# Mutating a nanobody against Mini-ribonuclease 3

Our target is Mini-ribonuclease 3 from Oscillospiraceae.

Target sequence: MLEEIRKSFAGRFLKPSQYSALTLAYIGDCVYELYVRSYLIRQTDYKVNMLHKKATKFVCAKAQAEFYHKIEGMLTEEESAVFHRGRNTKSQPPKNANVSDYRIATGVEALIGYLYLKQEDSRLSQLMEYLFV

Starting nanobody, numbered sequentially along its chain: QVQLQESGGGLVQAGGSLRLSCAASGNTDSIKAMGWYRQAPGKEREFVAAINSAGLPVYADSVKGRFTISRDNAKNTVYLQMNSLKPEDTAVYYCASGFLDYWGQGTQVTVSS

The predicted pose of the binder on its target:
Amino acid sequence: MLEEIRKSFAGRFLKPSQYSALTLAYIGDCVYELYVRSYLIRQTDYKVNMLHKKATKFVCAKAQAEFYHKIEGMLTEEESAVFHRGRNTKSQPPKNANVSDYRIATGVEALIGYLYLKQEDSRLSQLMEYLFV
Amino acid sequence: QVQLQESGGGLVQAGGSLRLSCAASGNTDSIKAMGWYRQAPGKEREFVAAINSAGLPVYADSVKGRFTISRDNAKNTVYLQMNSLKPEDTAVYYCASGFLDYWGQGTQVTVSS
Repeated sequence: MLEEIRKSFAGRFLKPSQYSALTLAYIGDCVYELYVRSYLIRQTDYKVNMLHKKATKFVCAKAQAEFYHKIEGMLTEEESAVFHRGRNTKSQPPKNANVSDYRIATGVEALIGYLYLKQEDSRLSQLMEYLFV
Repeated sequence: QVQLQESGGGLVQAGGSLRLSCAASGNTDSIKAMGWYRQAPGKEREFVAAINSAGLPVYADSVKGRFTISRDNAKNTVYLQMNSLKPEDTAVYYCASGFLDYWGQGTQVTVSS
């Protein structure tokens, strides 16, 4: 699936390193959510309102921060650099959000977007497994 | 449905070792990462270790260097080798596969002083 989406736009992407961290997080948010939603519907045929509730537990900033803390020690230097670019962006978190969790979540999304654009689908899927355990 | 069966718990002296096993059965094609959580009486369940389908492990800080997780994908089985056990490792250990409700029944590990 991801490969075919990229093939539809082949030759039109910048190099992944040329995108801002916020642009990487922009596409990474969508890719991350696609993994979550695909995972949820593989388990059972839940009603849609239950799917939404379950998805929120995976996509919230706290969950993304917990995911990062599991995987941080296995990131390459390159991957860690992308994560930190995303975490260090100047963005305004929602009111009442934990600022640290929100910044980590932006870093996770930037990393996911980077791996997606680099076509590192195997690496991306290997990391995403830890979200579901 | 996936069923998880833990084994290998028991009573051990501090400094001792145990090896836990968790065998998965049922619709195992959906299994990716497998892992271990533990729950001591009166405490919340906490993450111990996990291993993905590629065999890459992750550990909680409290167990790094003492515990080793491994898996046999052909048998859909994950192992937790627990060395240098401490009384604070006393808990029910649960095998987990997937965030969404595939838990084993748990196996008791008791580490005496």

Every structure and effect we discuss is predicted by computer rather than measured.

## Round 1: L100T

We begin in the binder's CDR3, where Leu100 rests against the target's Phe58. Our calculations indicate that L100T favors complex formation, so it becomes the running best. Yet the smaller, more polar threonine makes no stable contact with the target, which leaves the gain unexplained.

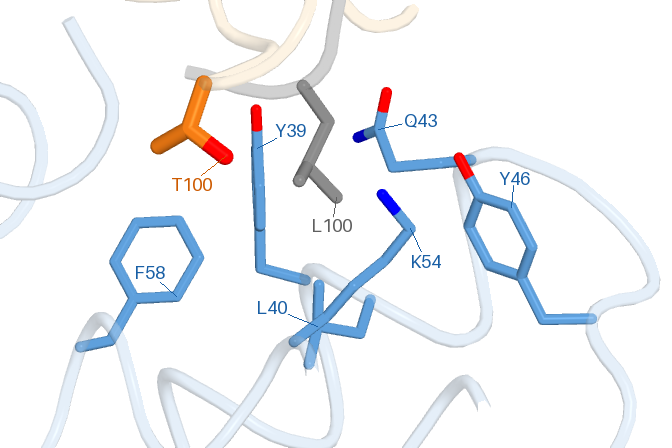
L100T near the target's Tyr39, Gln43 and Phe58, with the old side chain gray, the new one orange and target residues blue. The close-ups each come from a single predicted structure, whose polar contacts are dashed; the text goes by what most predictions agree on, which may be fewer bonds.

## Round 2: N52K and D101W

Asn52, in the binder's CDR2, hydrogen-bonds to the target's Tyr130 and Gln126 backbone and lies against Glu129. In CDR3, Asp101 forms salt bridges with the target's Lys54 and Lys57. The predicted status of N52K with D101W: affinity far below the running best. No reliable pose emerges, so we have no new contacts to read. Removing either polar anchor could be responsible.

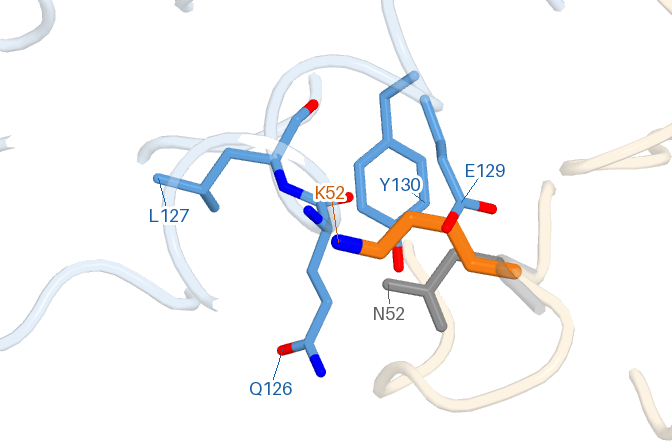
N52K beside the target's Gln126, Glu129 and Tyr130, with the variant overlaid on the earlier pose.

## Round 3: I51H

The binder's Ile51, also in CDR2, only grazes the target's Tyr130. Introduced into the running best, I51H produces a large loss in predicted binding. Histidine grazes the same tyrosine, but neighboring Asn52 loses a hydrogen bond to it. Position 51 usually faces into a nanobody's core, so a polar ring there may unsettle the loop.

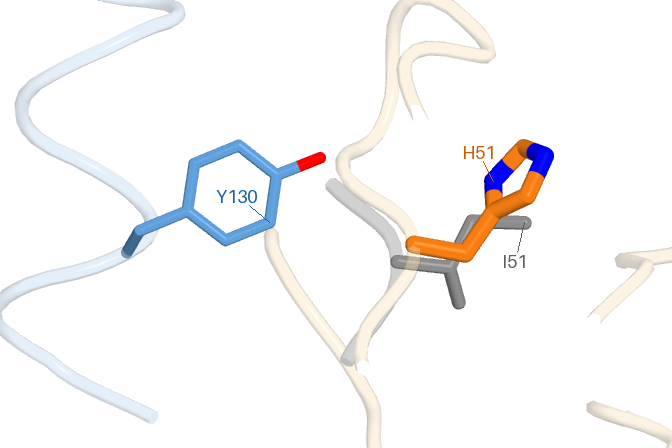
I51H next to the target's Tyr130.

## Round 4: A54V, L56Q and F99I

In CDR2, Ala54 touches the target's Gln126, while Leu56 leans on Met74 and hydrogen-bonds through its backbone to Tyr130. In CDR3, Phe99 meets the target's Gln43 and makes a backbone hydrogen bond to Tyr39. We calculate that A54V, L56Q and F99I together favor the complex, and all three go forward.

Val54 and Gln56 keep their predecessors' contacts, while Ile99 merely brushes the target's Tyr39, Arg42, Gln43 and Phe132. Perhaps valine fills its space better, or glutamine suits a partly exposed spot, but we cannot credit any one mutation.

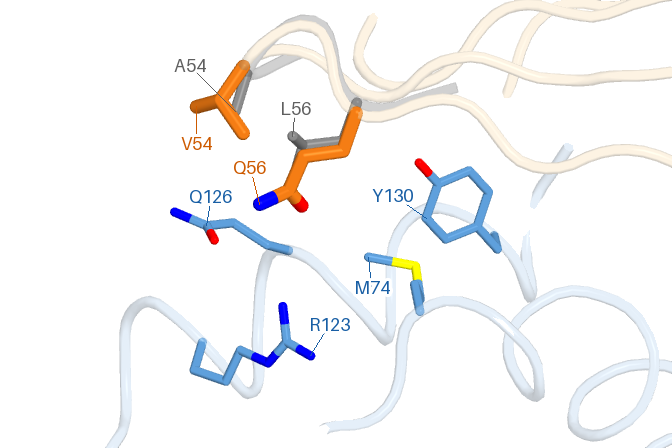
L56Q and A54V by the target's Met74, Gln126 and Tyr130.

## Round 5: A33R, I51V and S53G

Ala33, in the binder's CDR1, sits against the target's Glu129 and Val133, with a backbone hydrogen bond to Glu129. Ser53 bonds to that glutamate through both backbone and side chain, and Ile51 skims Tyr130. For A33R, I51V and S53G, predicted affinity is sharply diminished. The pose is too uncertain to interpret. Arginine may be too bulky for alanine's place, and glycine lacks serine's hydroxyl, but these effects are not separated.

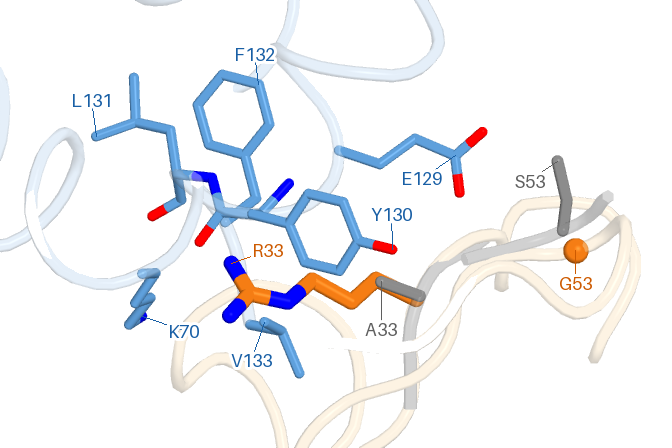
A33R and S53G near the target's Glu129 and Val133, with the variant overlaid on the earlier pose.

## Round 6: S30A, V54T and G98V

The binder's Ser30, in CDR1, brushes the target's Arg42, and Val54 rests on Gln126. In CDR3, Gly98 makes a backbone hydrogen bond to the target's Tyr39. Together, S30A, V54T and G98V produce a large drop in modelled binding.

The nanobody shifts. Ala30 has no lasting contact, Thr54 hardly reaches Gln126, and Val98 presses on the target's Phe132 and Val133 instead of bonding to Tyr39. Some contacts form elsewhere, but the binder's Ala33 leaves Val133 and its framework Tyr37 loses a hydrogen bond to the target's Lys70. Crowding at 98 is one possible cause.

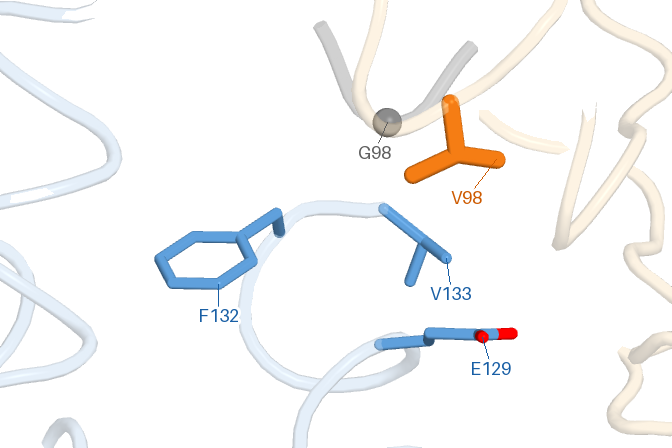
G98V beside the target's Glu129, Phe132 and Val133.

## Round 7: G98S

Now we change only Gly98, with its backbone bond to the target's Tyr39. Our calculations indicate that G98S is about neutral toward complex formation, so glycine stays. Serine keeps that bond and adds a backbone bond to the target's Arg42, while the binder's Asp101 loses its salt bridge to Lys54. A small side chain apparently fits.

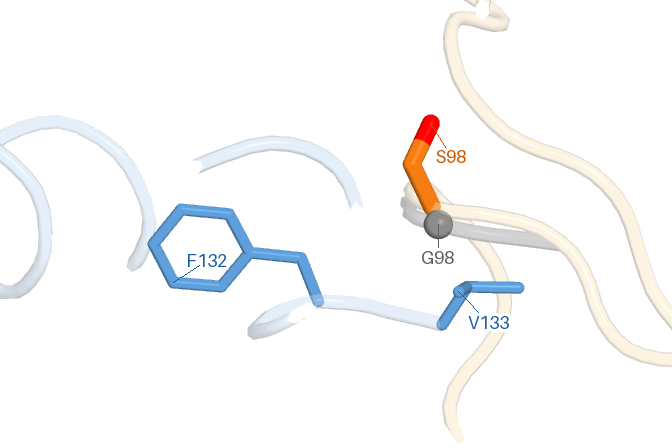
G98S near the target's Phe132 and Val133.

## Round 8: G98L

We start again from Gly98, bonded to the target's Tyr39. The status of G98L: computed affinity greatly reduced. Leucine lies against the target's Val133 and gives up the Tyr39 bond. Despite new contacts elsewhere, the binder's Ala33 loses Val133, and Tyr37 loses its hydrogen bonds to Lys70 and the Val133 backbone. Taking serine, valine and leucine together, we infer that bulk here displaces neighbors from the target's Val133.

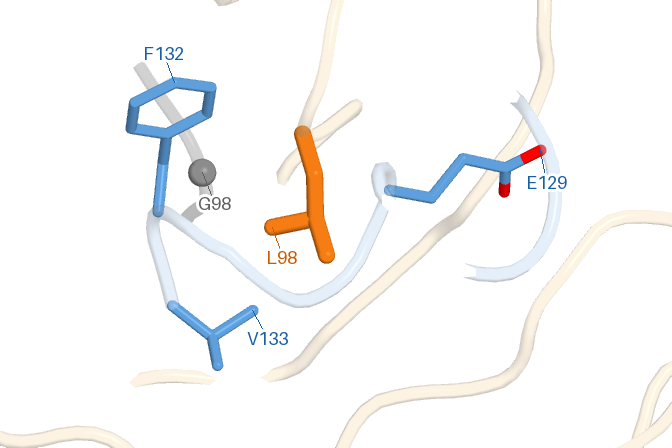
G98L beside the target's Glu129, Phe132 and Val133.

## Round 9: K32H

Lys32, in the binder's CDR1, lies against the target's Glu129. Introduced into the running best, K32H produces essentially no change in predicted binding, and we keep lysine. Histidine makes only glancing contact with the glutamate, suggesting that lysine's charge and reach contribute little here.

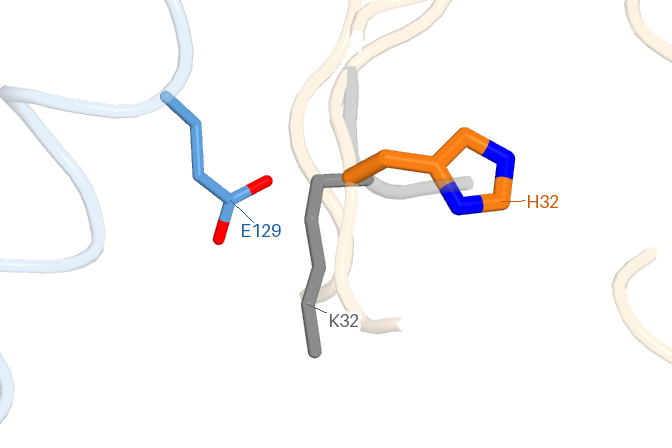
K32H next to the target's Glu129.

## Round 10: A96K and T100L

In the binder's CDR3, Ala96 just reaches the target's Val133, and Thr100 now grazes Tyr39. The calculations say that A96K with T100L favors the complex, giving us a new running best.

Lys96 packs against Val133. Leu100 nestles among the target's Tyr39, Leu40, Gln43 and Phe58, with backbone hydrogen bonds to Tyr39 and Gln43. That largely hydrophobic patch should suit leucine. But remember that threonine did better in round 1. The intervening changes, including F99I next door, may have repositioned the loop, or Lys96 may supply the gain.

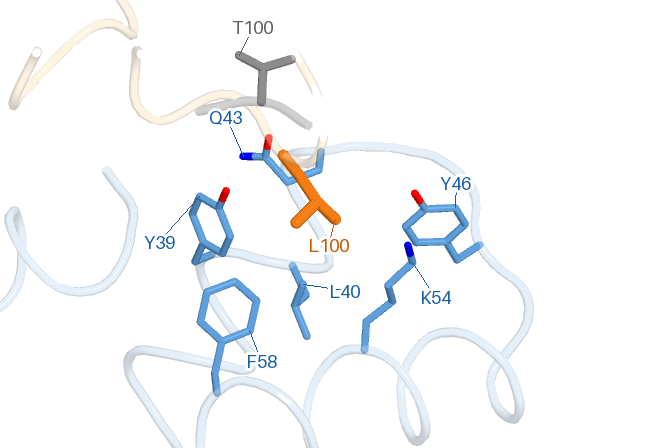
T100L among the target's Tyr39, Leu40, Gln43 and Phe58.

## Round 11: S30Q

The binder's Ser30 now has no consistent partner on the target. With S30Q, predicted affinity is roughly retained, and the running best stands. Glutamine just reaches the target's Arg42, so this position probably lies too near the edge to matter much.

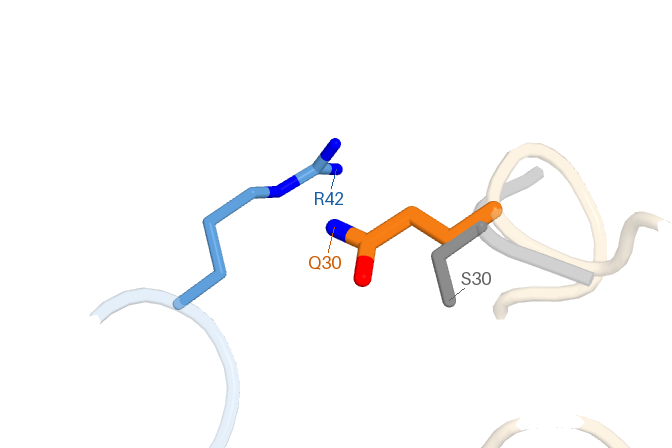
S30Q near the target's Arg42.

## Round 12: V58E

Val58, in the binder's CDR2, sits against the target's Lys70, Met74 and Tyr130. V58E produces a large loss in modelled binding. Glutamate keeps those neighbors, adds Gly73 and hydrogen-bonds to the Met74 backbone, but it forms no salt bridge with Lys70. Meanwhile, the binder's Asn52 loses hydrogen bonds to Gln126 and Tyr130. This spot seems to prefer a compact nonpolar group to a charge.

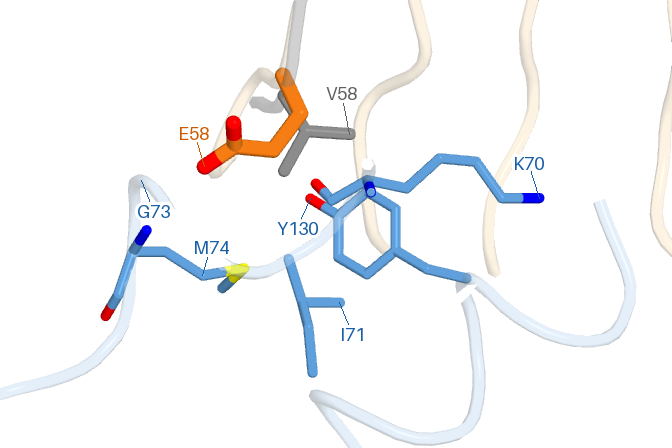
V58E among the target's Lys70, Gly73, Met74 and Tyr130.

## Round 13: I99M and D101Q

In the binder's CDR3, Ile99 skims the target's Tyr39 and Gln43, and Asp101 pairs with Lys54. We calculate that I99M with D101Q disfavors complex formation. Met99 remains loosely engaged, and uncharged Gln101 only brushes the target's Gln43. Between them, Leu100 loses its packing on Tyr39 and both backbone bonds. The salt bridge may help hold this loop, though methionine could share the blame.

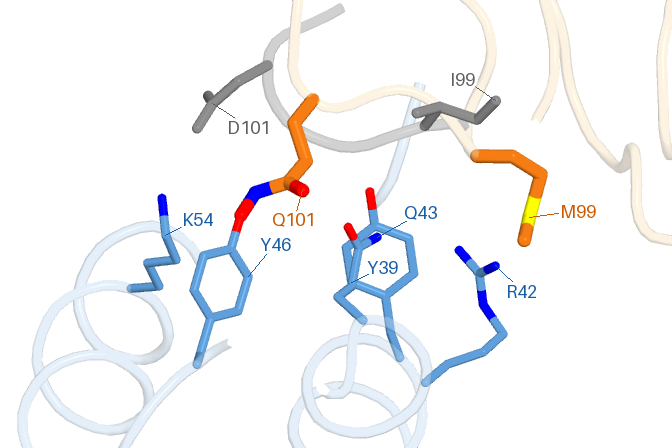
D101Q and I99M near the target's Tyr39, Gln43 and Lys54.

## Round 14: S53H, Q56F and V58F

Back in CDR2, Ser53 bonds to the target's Glu129, Gln56 contacts Met74 and Tyr130, and Val58 touches those two and Lys70. The predicted status of S53H, Q56F and V58F: affinity falls steeply.

His53 still bonds to Glu129 and Phe56 adds contact with the target's Gly73, but the binder's new Phe58 misses Met74. The pose moves, taking the binder's Ala33 and Tyr37 off Val133. Three added rings may be more than this surface accommodates.

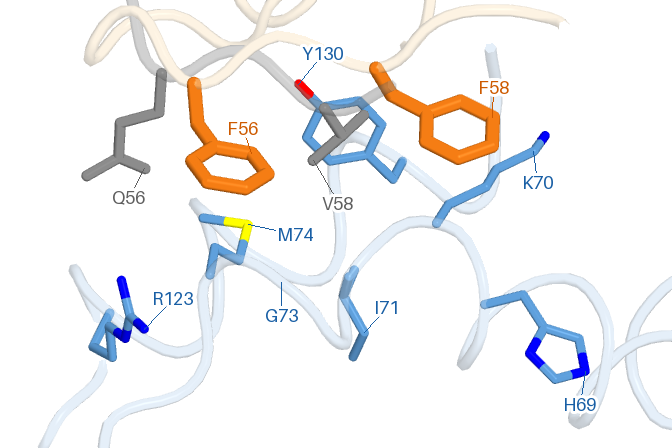
Q56F and V58F by the target's Lys70, Gly73, Met74 and Tyr130.

## Round 15: G35S and V58T

Gly35, in the binder's CDR1, lightly touches the target's Val133, while Val58 meets Lys70, Met74 and Tyr130. Introduced together, G35S and V58T produce a large loss in predicted binding.

Ser35 remains a light contact. Thr58 hydrogen-bonds to the Lys70 backbone but lets go of Met74. Other contacts rearrange, and the binder's Asn52 and Tyr37 lose bonds to Tyr130 and Lys70, respectively. Threonine is about valine's size, so polarity may be the problem, although Ser35 could also contribute.

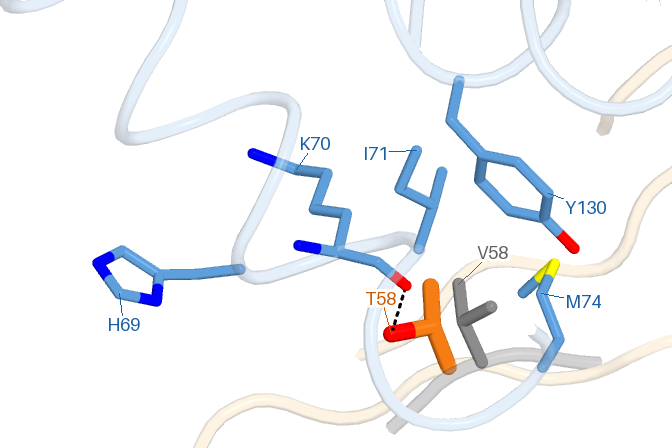
V58T by the target's Lys70, Met74 and Tyr130.

## Round 16: N52L and S53Y

The binder's Asn52 hydrogen-bonds to the target's Gln126 and Tyr130, and Ser53 to Glu129. Our calculations indicate that N52L with S53Y strongly disfavors the complex. Leu52 touches Gln126 and Tyr130 without bonding, and Tyr53 finds no stable partner. The binder's Ala33, Val54 and Gln56 lose contacts too. These small polar residues probably align the binder along the target's helix.

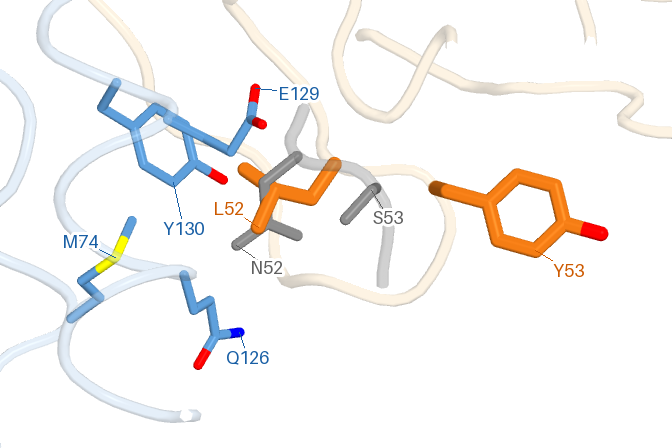
N52L and S53Y near the target's Gln126, Glu129 and Tyr130.

## The resulting design

The overall best comes from round 10. It carries A54V, L56Q, A96K and F99I, with position 100 back at leucine. It is predicted to bind far better than the starting nanobody, with a confidently modelled interface.

Final sequence: QVQLQESGGGLVQAGGSLRLSCAASGNTDSIKAMGWYRQAPGKEREFVAAINSVGQPVYADSVKGRFTISRDNAKNTVYLQMNSLKPEDTAVYYCKSGILDYWGQGTQVTVSS

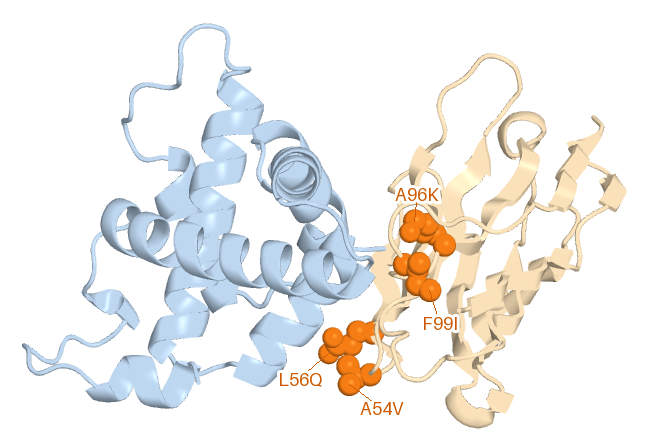
The whole final complex, with the target pale blue, the binder pale orange and side chains that differ from the start as orange spheres.

## What this target wants

So what do the predictions favor? Along the target's Gln126, Glu129 and Tyr130, they favor small hydrogen-bonding side chains, Asn52 and Ser53, with Ile51 likely supporting the loop. Against the target's Lys70, Met74 and Tyr130, they favor compact, nonpolar Val58.

Around the target's Val133, they favor keeping the binder's Ala33 and Tyr37 in contact, with glycine or serine at 98. In the final CDR3, leucine at 100 fills the patch by the target's Tyr39 and Phe58, and acidic Asp101 pairs with Lys54. Binder positions 30 and 32 look more tolerant.

The predictions argue against bulk at 98, histidine at 51, a negative charge at 58 and, less directly, several large rings in CDR2. Above all, they favor preserving the existing hydrogen bonds, since new contacts repeatedly fail to make up for those lost nearby.